We start with a target, a HEAT repeat domain-containing protein from the TACK group of archaea, and a nanobody placed against it. Every structure and every effect on binding described here comes out of a computer; nothing has been measured at the bench.

Target, possibly one domain of the full protein: MSHVETKIIDEVAKILYENYVKEKSYSIIDRLSRVTNKELAVSALYEALRGIRNEEERAKFKEFIDIITEKLEKNDIYQIKLLALKALSGGG
Starting nanobody: EVQLVESGGGLVQTGGSLRLSCTASGSISSFLAMGWYRQVPGTQYELVAGILSGITELYEDSVKGRFTISRDNAKNTLYLQMNSLKPEDTGMYYCAGRSRPSSKRSWGQGTQVTVSS

This is the structural model for those sequences.
Amino acid sequence: MSHVETKIIDEVAKILYENYVKEKSYSIIDRLSRVTNKELAVSALYEALRGIRNEEERAKFKEFIDIITEKLEKNDIYQIKLLALKALSGGG
Amino acid sequence: EVQLVESGGGLVQTGGSLRLSCTASGSISSFLAMGWYRQVPGTQYELVAGILSGITELYEDSVKGRFTISRDNAKNTLYLQMNSLKPEDTGMYYCAGRSRPSSKRSWGQGTQVTVSS
């Protein structure tokens, strides 16, 4: 059983918004919105990390990936879908 | 561009129910994301509930189990059924959506929900 705090989801969504959605680079957000399991989600998150240049943002995003990898169950993708939705909504 | 109009807000007592409607001027069946947001003046907008890829219903923790989002594609209408309302649910409720990640997000003008003690 795992749950990522709303504060953390909101922070990561803002990072995705600033680095991808705001820059009109959408393929990774679309990929996140379509994942069907944890392994696909983690793979997509590592790809997203590659495009984040700010060191503090990268560190926060990597921390999130670690939480997902450690805490979420194999088929629990709700929090990843919520992340994608929040990133499309301007980080909120 | 698709226009969104909210309705169904009002004054209700704690424990009561309201159903919000969001009618679109065009097709909503292929929207990547649609949802309900709320704001108390002077605060940030918060997501209440959304539908991602037309299928996945997603809820903010504070409303999970009490609110249900749904849509009727034939009527181009998104709904929010709000049950077990609390004073904390008071705010202006907005419908917003986007057909694809690259699309400009459409916003409605809002409908007021006031929950009295």

Residues are numbered straight along each chain, so these are not standard antibody numbers.

The nanobody sits on a helical surface with two characters. One part is greasy: the target's L82, L85 and L88, with Y26 and Y78 nearby. Around it lies charge: K81, K86 and R34 are positive, D30 negative. In the starting model, the binder's CDR2 does much of the work. L52 and L58 rest on the leucines and the K81 side chain, while the backbone of Y59 hydrogen-bonds to Y78. In the framework, E60 forms a salt bridge with K86, and L47 covers L85 and K86. From CDR3, R98 and R105 hydrogen-bond to the target's backbone at L88 and S89, and P101 and S102 lean on Y26. This design is our first reference.

## T56D

The first candidate changes T56, in CDR2. In the reference, this threonine lies against the target's K81, with no charge of its own to offer.

Under T56D, the interface with the target is predicted to become stronger, so the candidate becomes the reference. D56 stays against K81 and now forms a salt bridge with it. The likely reason is simple: a negative side chain suits a lysine better than a neutral one does.

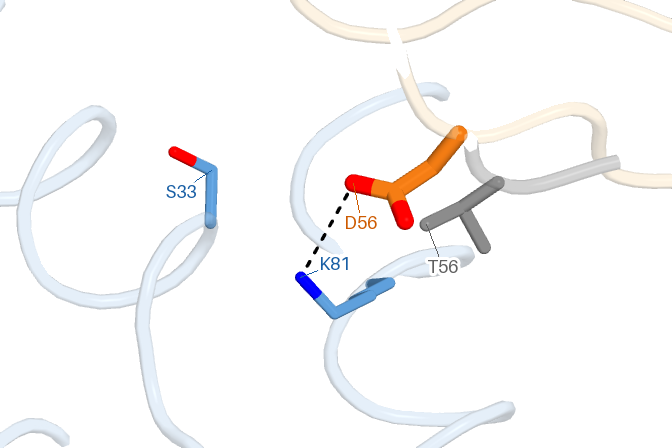
T56D in CDR2, with the old side chain in gray, the new one in orange and the target's S33 and K81 in blue. Here and below, any dashes link polar atoms that lie close in one sampled model; some don't hold up in repeat predictions, and the text doesn't count them.

## A33K

Next we go to CDR1. A33 is a small, nonpolar residue that sits against the target's L88. The mutation puts a long, positively charged lysine there.

Of the two, the better predicted binder is the reference, by a wide margin, and it stays in place. The model gives no reliable placement for the candidate, so we cannot read off new contacts. A plausible reason is that a bulky charged group is poorly suited to a spot where alanine meets leucine.

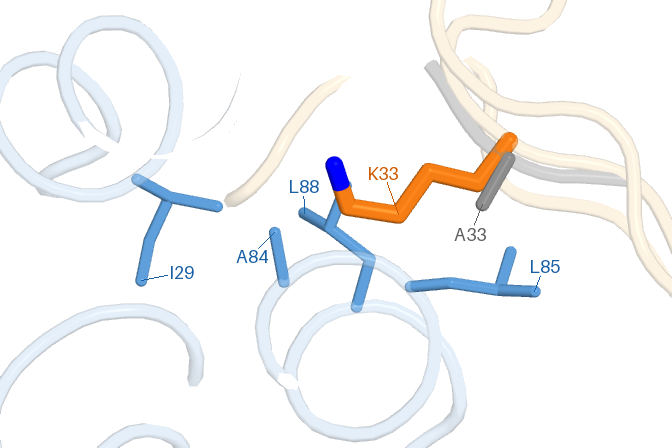
A33K laid onto the earlier design's pose, with the target's I29, A84, L85 and L88.

## R105L

Now CDR3. R105 hydrogen-bonds to the backbone of the target's S89 and also rests on that residue. Leucine gives up both the charge and the hydrogen bond.

The R105L candidate's affinity probably rises above the reference's, and the mutation is carried forward. The whole pose shifts. L105 now lies against Y26 and L88, Y37 switches its hydrogen bond from S89 to the backbone of L85, L47 reaches L82, and E46 meets G92. There are losses too: L32 leaves L88, and R98 drops its hydrogen bond to the backbone there. The gain may come from placing a greasy side chain on a greasy patch, though the shift means that the mutation's local effect can't be separated from the rest.

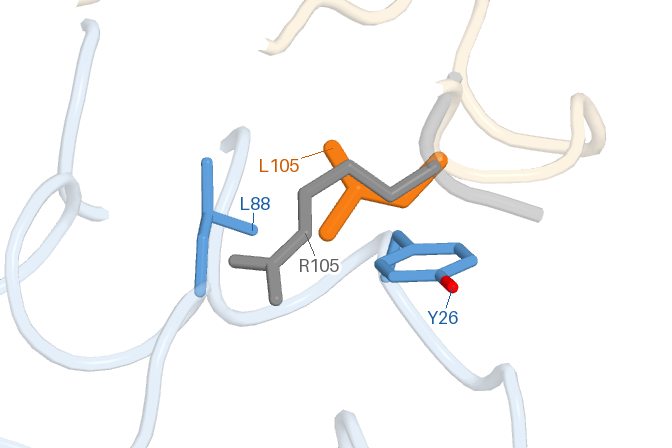
R105L in the new pose, with the old binder laid onto it and the target's Y26 and L88 shown.

## S102T

We stay in CDR3. After the shift, S102 no longer has a lasting contact with the target. Threonine adds one methyl group and keeps the hydroxyl.

Under S102T, the interface is expected to become neither stronger nor weaker, and the reference stays. T102 finds no lasting contact either. A small change at a position that isn't touching the target would be expected to matter little.

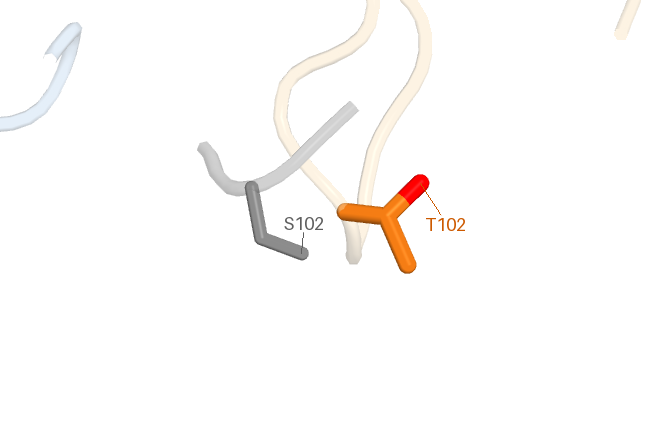
S102T in CDR3, where no target residue is close enough to be drawn.

## K104R

K104, also in CDR3, has no steady contact with the target in the reference. Arginine keeps the positive charge but changes the shape of the side chain.

Of the two, the better modelled binder is the reference, and we keep it. R104 makes only marginal contact with Y26, while its neighbor L105 loses its own packing on that tyrosine. That loss may be the cost: a slight polar contact appears where a greasy one used to be.

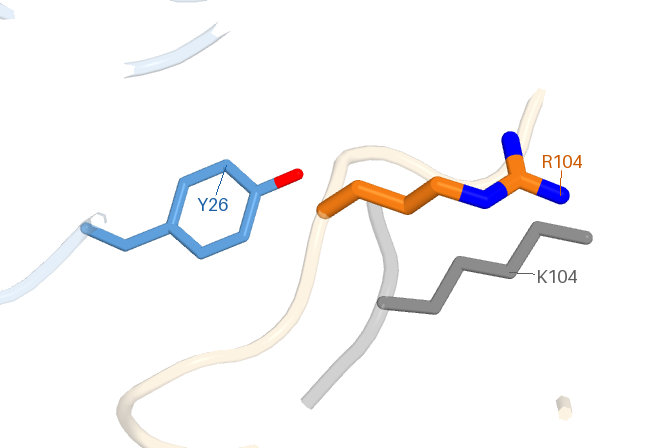
K104R in CDR3, beside the target's Y26.

## L32I and S99D

This candidate carries two mutations. L32, in CDR1, only grazes the target's D30 and R34. S99, in CDR3, has no steady contact. Isoleucine is a reshaped leucine; aspartate brings a new negative charge.

The double candidate's affinity probably rises above the reference's, so both mutations are carried forward. I32 now packs against D30, while D99 still has no steady contact. Elsewhere, D56 keeps its salt bridge with K81 but loses some packing there, and the binder's R100 ends up near the target's R34, two like charges. The better contact at I32 may help, but the two mutations arrive together, and the model can't tell us how to share the credit.

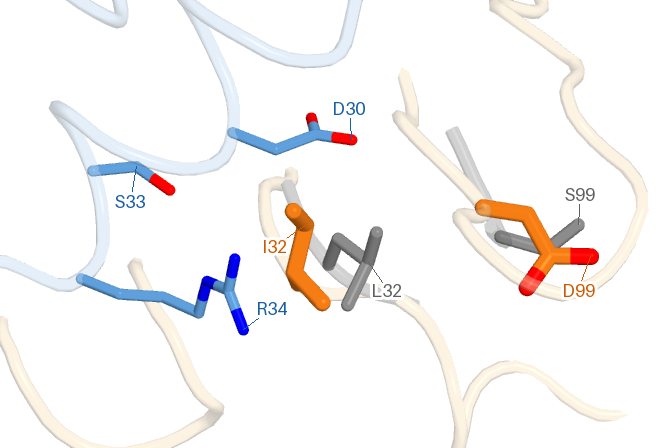
L32I and S99D, with the target's D30, S33 and R34.

## I32Y and G50R

Here the new I32, which packs on D30, becomes a tyrosine. At the same time G50, a CDR2 glycine that just brushes L85, becomes an arginine.

Under I32Y and G50R together, the interface is predicted to become much weaker, and the reference stands. No trustworthy pose comes back, so the new contacts are unknown. Both mutations add a lot of bulk, which may be hard to fit, but either one could be responsible.

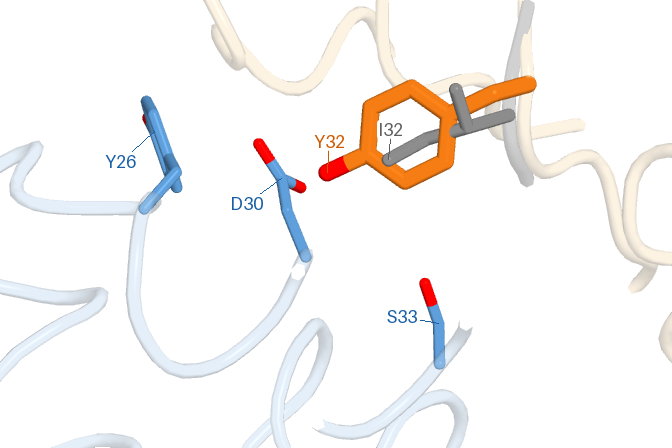
I32Y laid onto the earlier design's pose, with the target's Y26, D30 and S33.

## R98K

R98, in CDR3, does two jobs in the current reference: it forms a salt bridge with the target's D30 and packs on Y26. Lysine keeps the positive charge.

Of the two, the better predicted binder is the reference. K98 holds on to the salt bridge but loses Y26. Around it, I32 comes away from D30 and Y37 from L85, even though K104 picks up Y26 and R100 moves out of R34's neighborhood. It seems that charge alone is not enough here; arginine's broader, flatter end group may suit the tyrosine better.

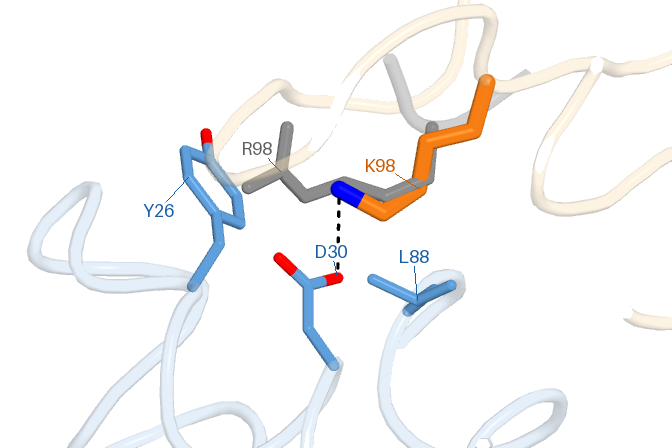
R98K in CDR3, with the target's Y26, D30 and L88.

## S53Q

S53, in CDR2, only skims the target's R34. Glutamine is longer, still polar and still uncharged.

The S53Q candidate's affinity probably sinks below the reference's, so nothing is carried forward. Q53 touches S33 and R34, but only lightly. Meanwhile L58 loses its contact with L82. The extra length seems to earn little, and the lost greasy contact may account for the drop.

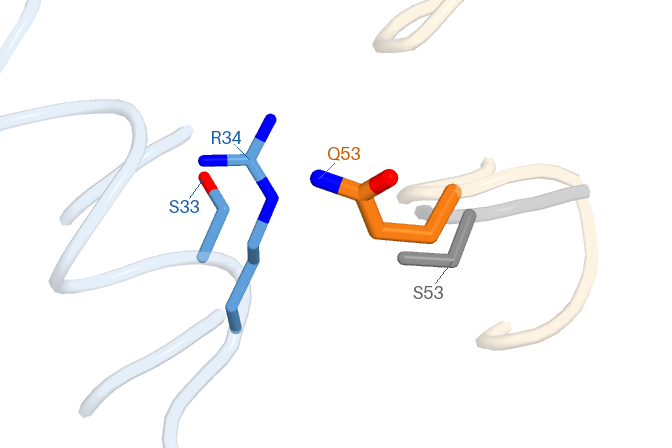
S53Q in CDR2, with the target's S33 and R34.

## I32T and R98K

R98K returns, this time with a partner. I32 packs on D30, and R98 has its salt bridge to D30 and its packing on Y26. Threonine is smaller and more polar than isoleucine.

Under this pair, the interface is expected to become weaker, and the reference holds. T32 hardly reaches D30, and K98 now loses the salt bridge as well, with only a faint contact to L88. Y37, K64 and L105 each lose a contact too. Losing the charge pair is a likely part of the cost. Since R98K is already predicted to be worse alone, I32T can't be judged from this result.

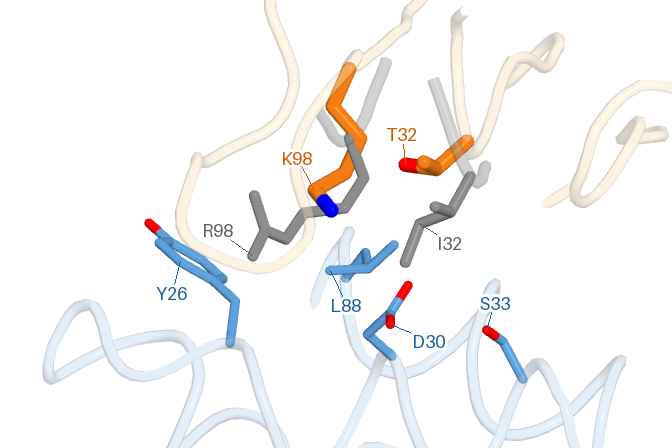
I32T and R98K, with the target's Y26, D30, S33 and L88.

## L58W

L58 sits at the heart of the CDR2 contact, touching the target's Y78, K81, L82 and L85. Tryptophan is also greasy, but much larger.

Of the two, the better modelled binder is the reference, and by a long way. The candidate has no dependable pose, so its contacts can't be described. The likely problem is size: leucine already touches four residues here, and there may be no room for more.

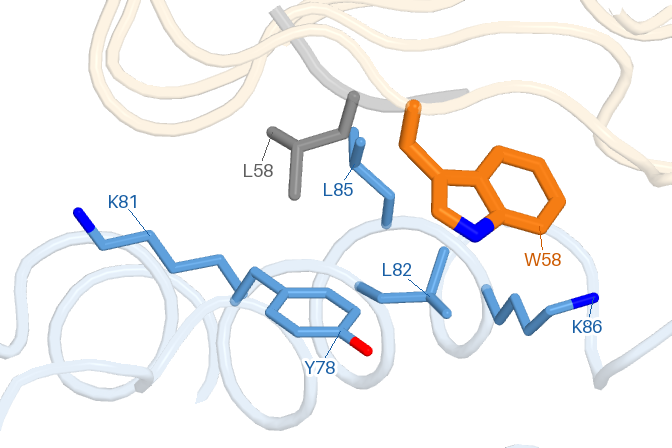
L58W in CDR2, with the target's Y78, K81, L82, L85 and K86.

## L105F

Back to L105, which packs on Y26 and L88. Phenylalanine keeps the position nonpolar and makes it aromatic and larger.

The L105F candidate's affinity probably sinks below the reference's, so leucine stays. F105 keeps L88 but loses Y26, and Y37 loses its packing on L85. Greasiness alone doesn't seem to be enough at this position; the larger ring may simply fit less well.

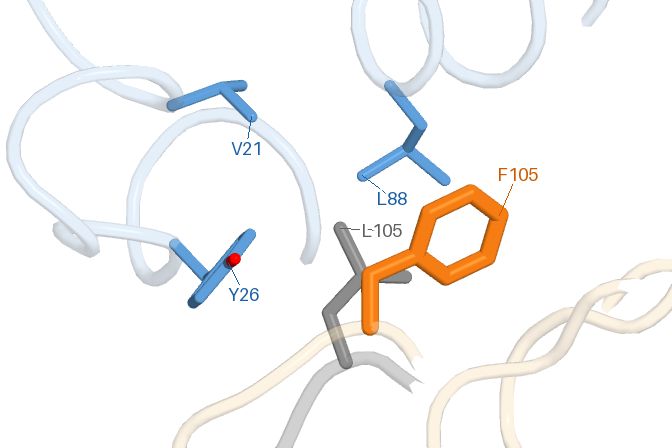
L105F in CDR3, with the target's V21, Y26 and L88.

## R98N and L105Q

Two CDR3 contacts change at once. R98 gives up its charge for asparagine, and L105 gives up its greasy side chain for glutamine.

Under R98N and L105Q, the interface is predicted to become much weaker, and the reference remains. N98 packs on L88, with no salt bridge to D30. Q105 hydrogen-bonds to the backbone of L88 but no longer packs on Y26 or L88. Y37 also loses its contacts with L85. Losing a charge pair and a nonpolar contact together could explain the size of the drop, though not how much each contributes.

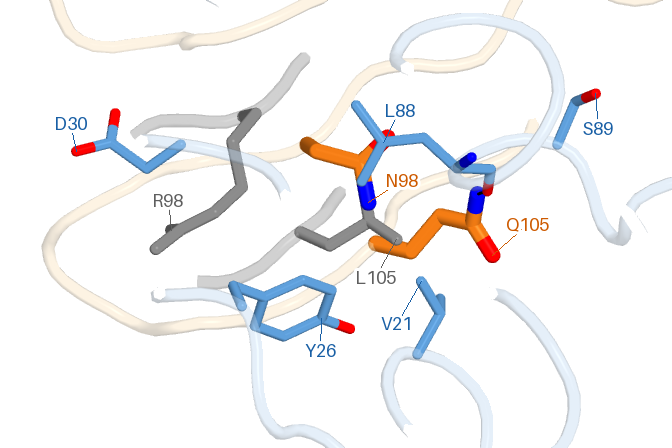
R98N and L105Q, with the target's V21, Y26, D30, L88 and S89.

## L52V

In CDR2, L52 packs on the target's S33, K81 and L85. Valine is nonpolar too, but a little shorter.

Of the two, the better predicted binder is neither, and the reference is kept. V52 still covers S33 and L85 but gives up K81, while R98 gains contact with L88. Probably a slightly smaller greasy side chain still does most of the job.

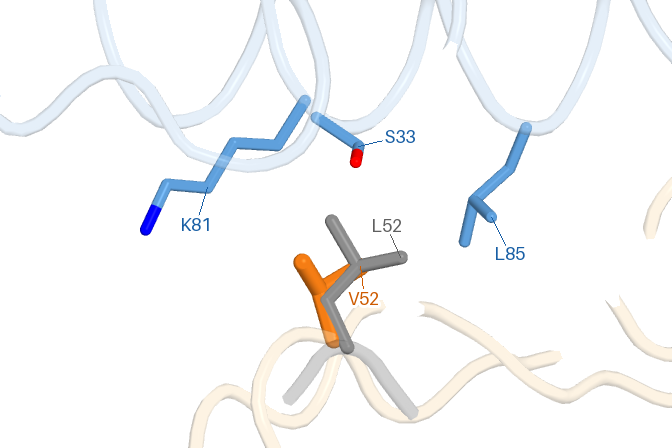
L52V in CDR2, with the target's S33, K81 and L85.

## L52W

The same position now goes the other way in size, from leucine to tryptophan.

The L52W candidate's affinity probably sinks far below the reference's, so L52 stays. W52 keeps only K81, losing S33 and L85, and K64 comes off Y78. As an inference, the bulk of the ring system is the trouble, since the smaller valine is tolerated.

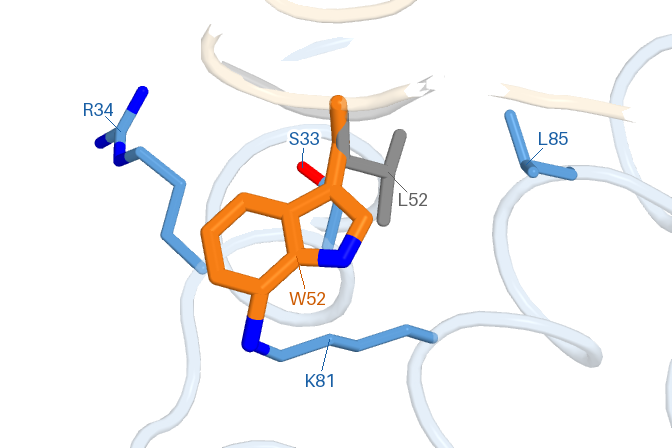
L52W in CDR2, with the target's S33, R34, K81 and L85.

## D56T

This candidate puts the starting residue back at position 56. In the reference, D56 holds a salt bridge with the target's K81.

Under D56T, the interface is predicted to become much weaker, and the reference keeps its aspartate. T56 scarcely meets K81, and K64 loses Y78. The missing charge pair is the natural suspect. The predicted drop is larger than the gain when aspartate first came in, which hints that this design leans on it more.

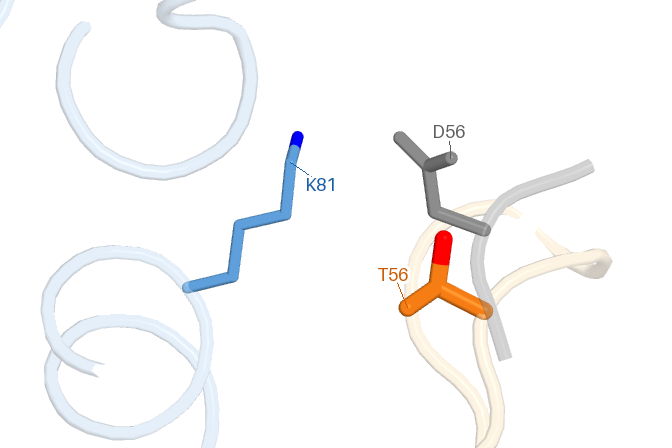
D56T in CDR2, with the target's K81.

## Where we end up

The best design carries T56D, R105L, L32I and S99D, and is predicted to bind far better than the start.

Final nanobody: EVQLVESGGGLVQTGGSLRLSCTASGSISSFIAMGWYRQVPGTQYELVAGILSGIDELYEDSVKGRFTISRDNAKNTLYLQMNSLKPEDTGMYYCAGRDRPSSKLSWGQGTQVTVSS

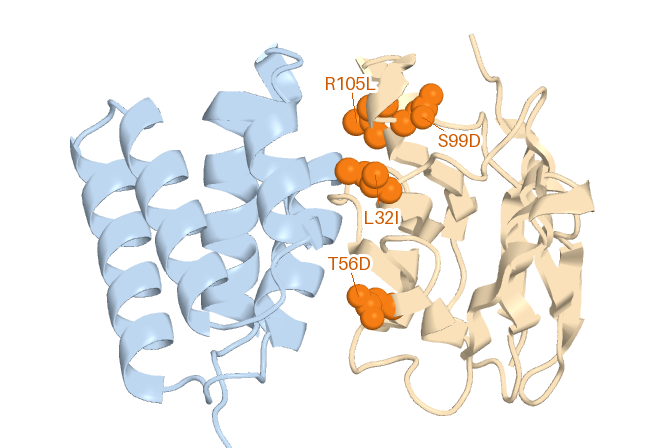
The whole final complex, with the target in pale blue, the binder in pale orange and the side chains that differ from the start as orange spheres.

So what does this target want from a binder? The predictions favor a greasy center with well-placed charges around it. L52 and L58 cover the leucine patch from CDR2, and L105 reaches Y26 and L88 from CDR3. These positions favor medium-sized, nonpolar side chains: valine passes at 52, but tryptophan is penalized at both 52 and 58, and at 105 both arginine and phenylalanine do worse than leucine.

The charges need matching. Position 56 favors an acid facing K81, a result seen in both directions. Position 98 favors arginine, facing D30 and Y26; lysine falls short even when it keeps the salt bridge. E60, paired with K86, looks useful in the model, but no mutation tests it.

What to avoid is bulk or charge where the fit is close, as with lysine at 33. Longer is not better at 53 either. Position 102 tolerates a small change, yet K104R is penalized although K104 has no steady contact, so a quiet position is not always a free one. And some doubt remains: L32I and S99D are only ever seen to help together, and the harm from I32Y and G50R can't be assigned to either.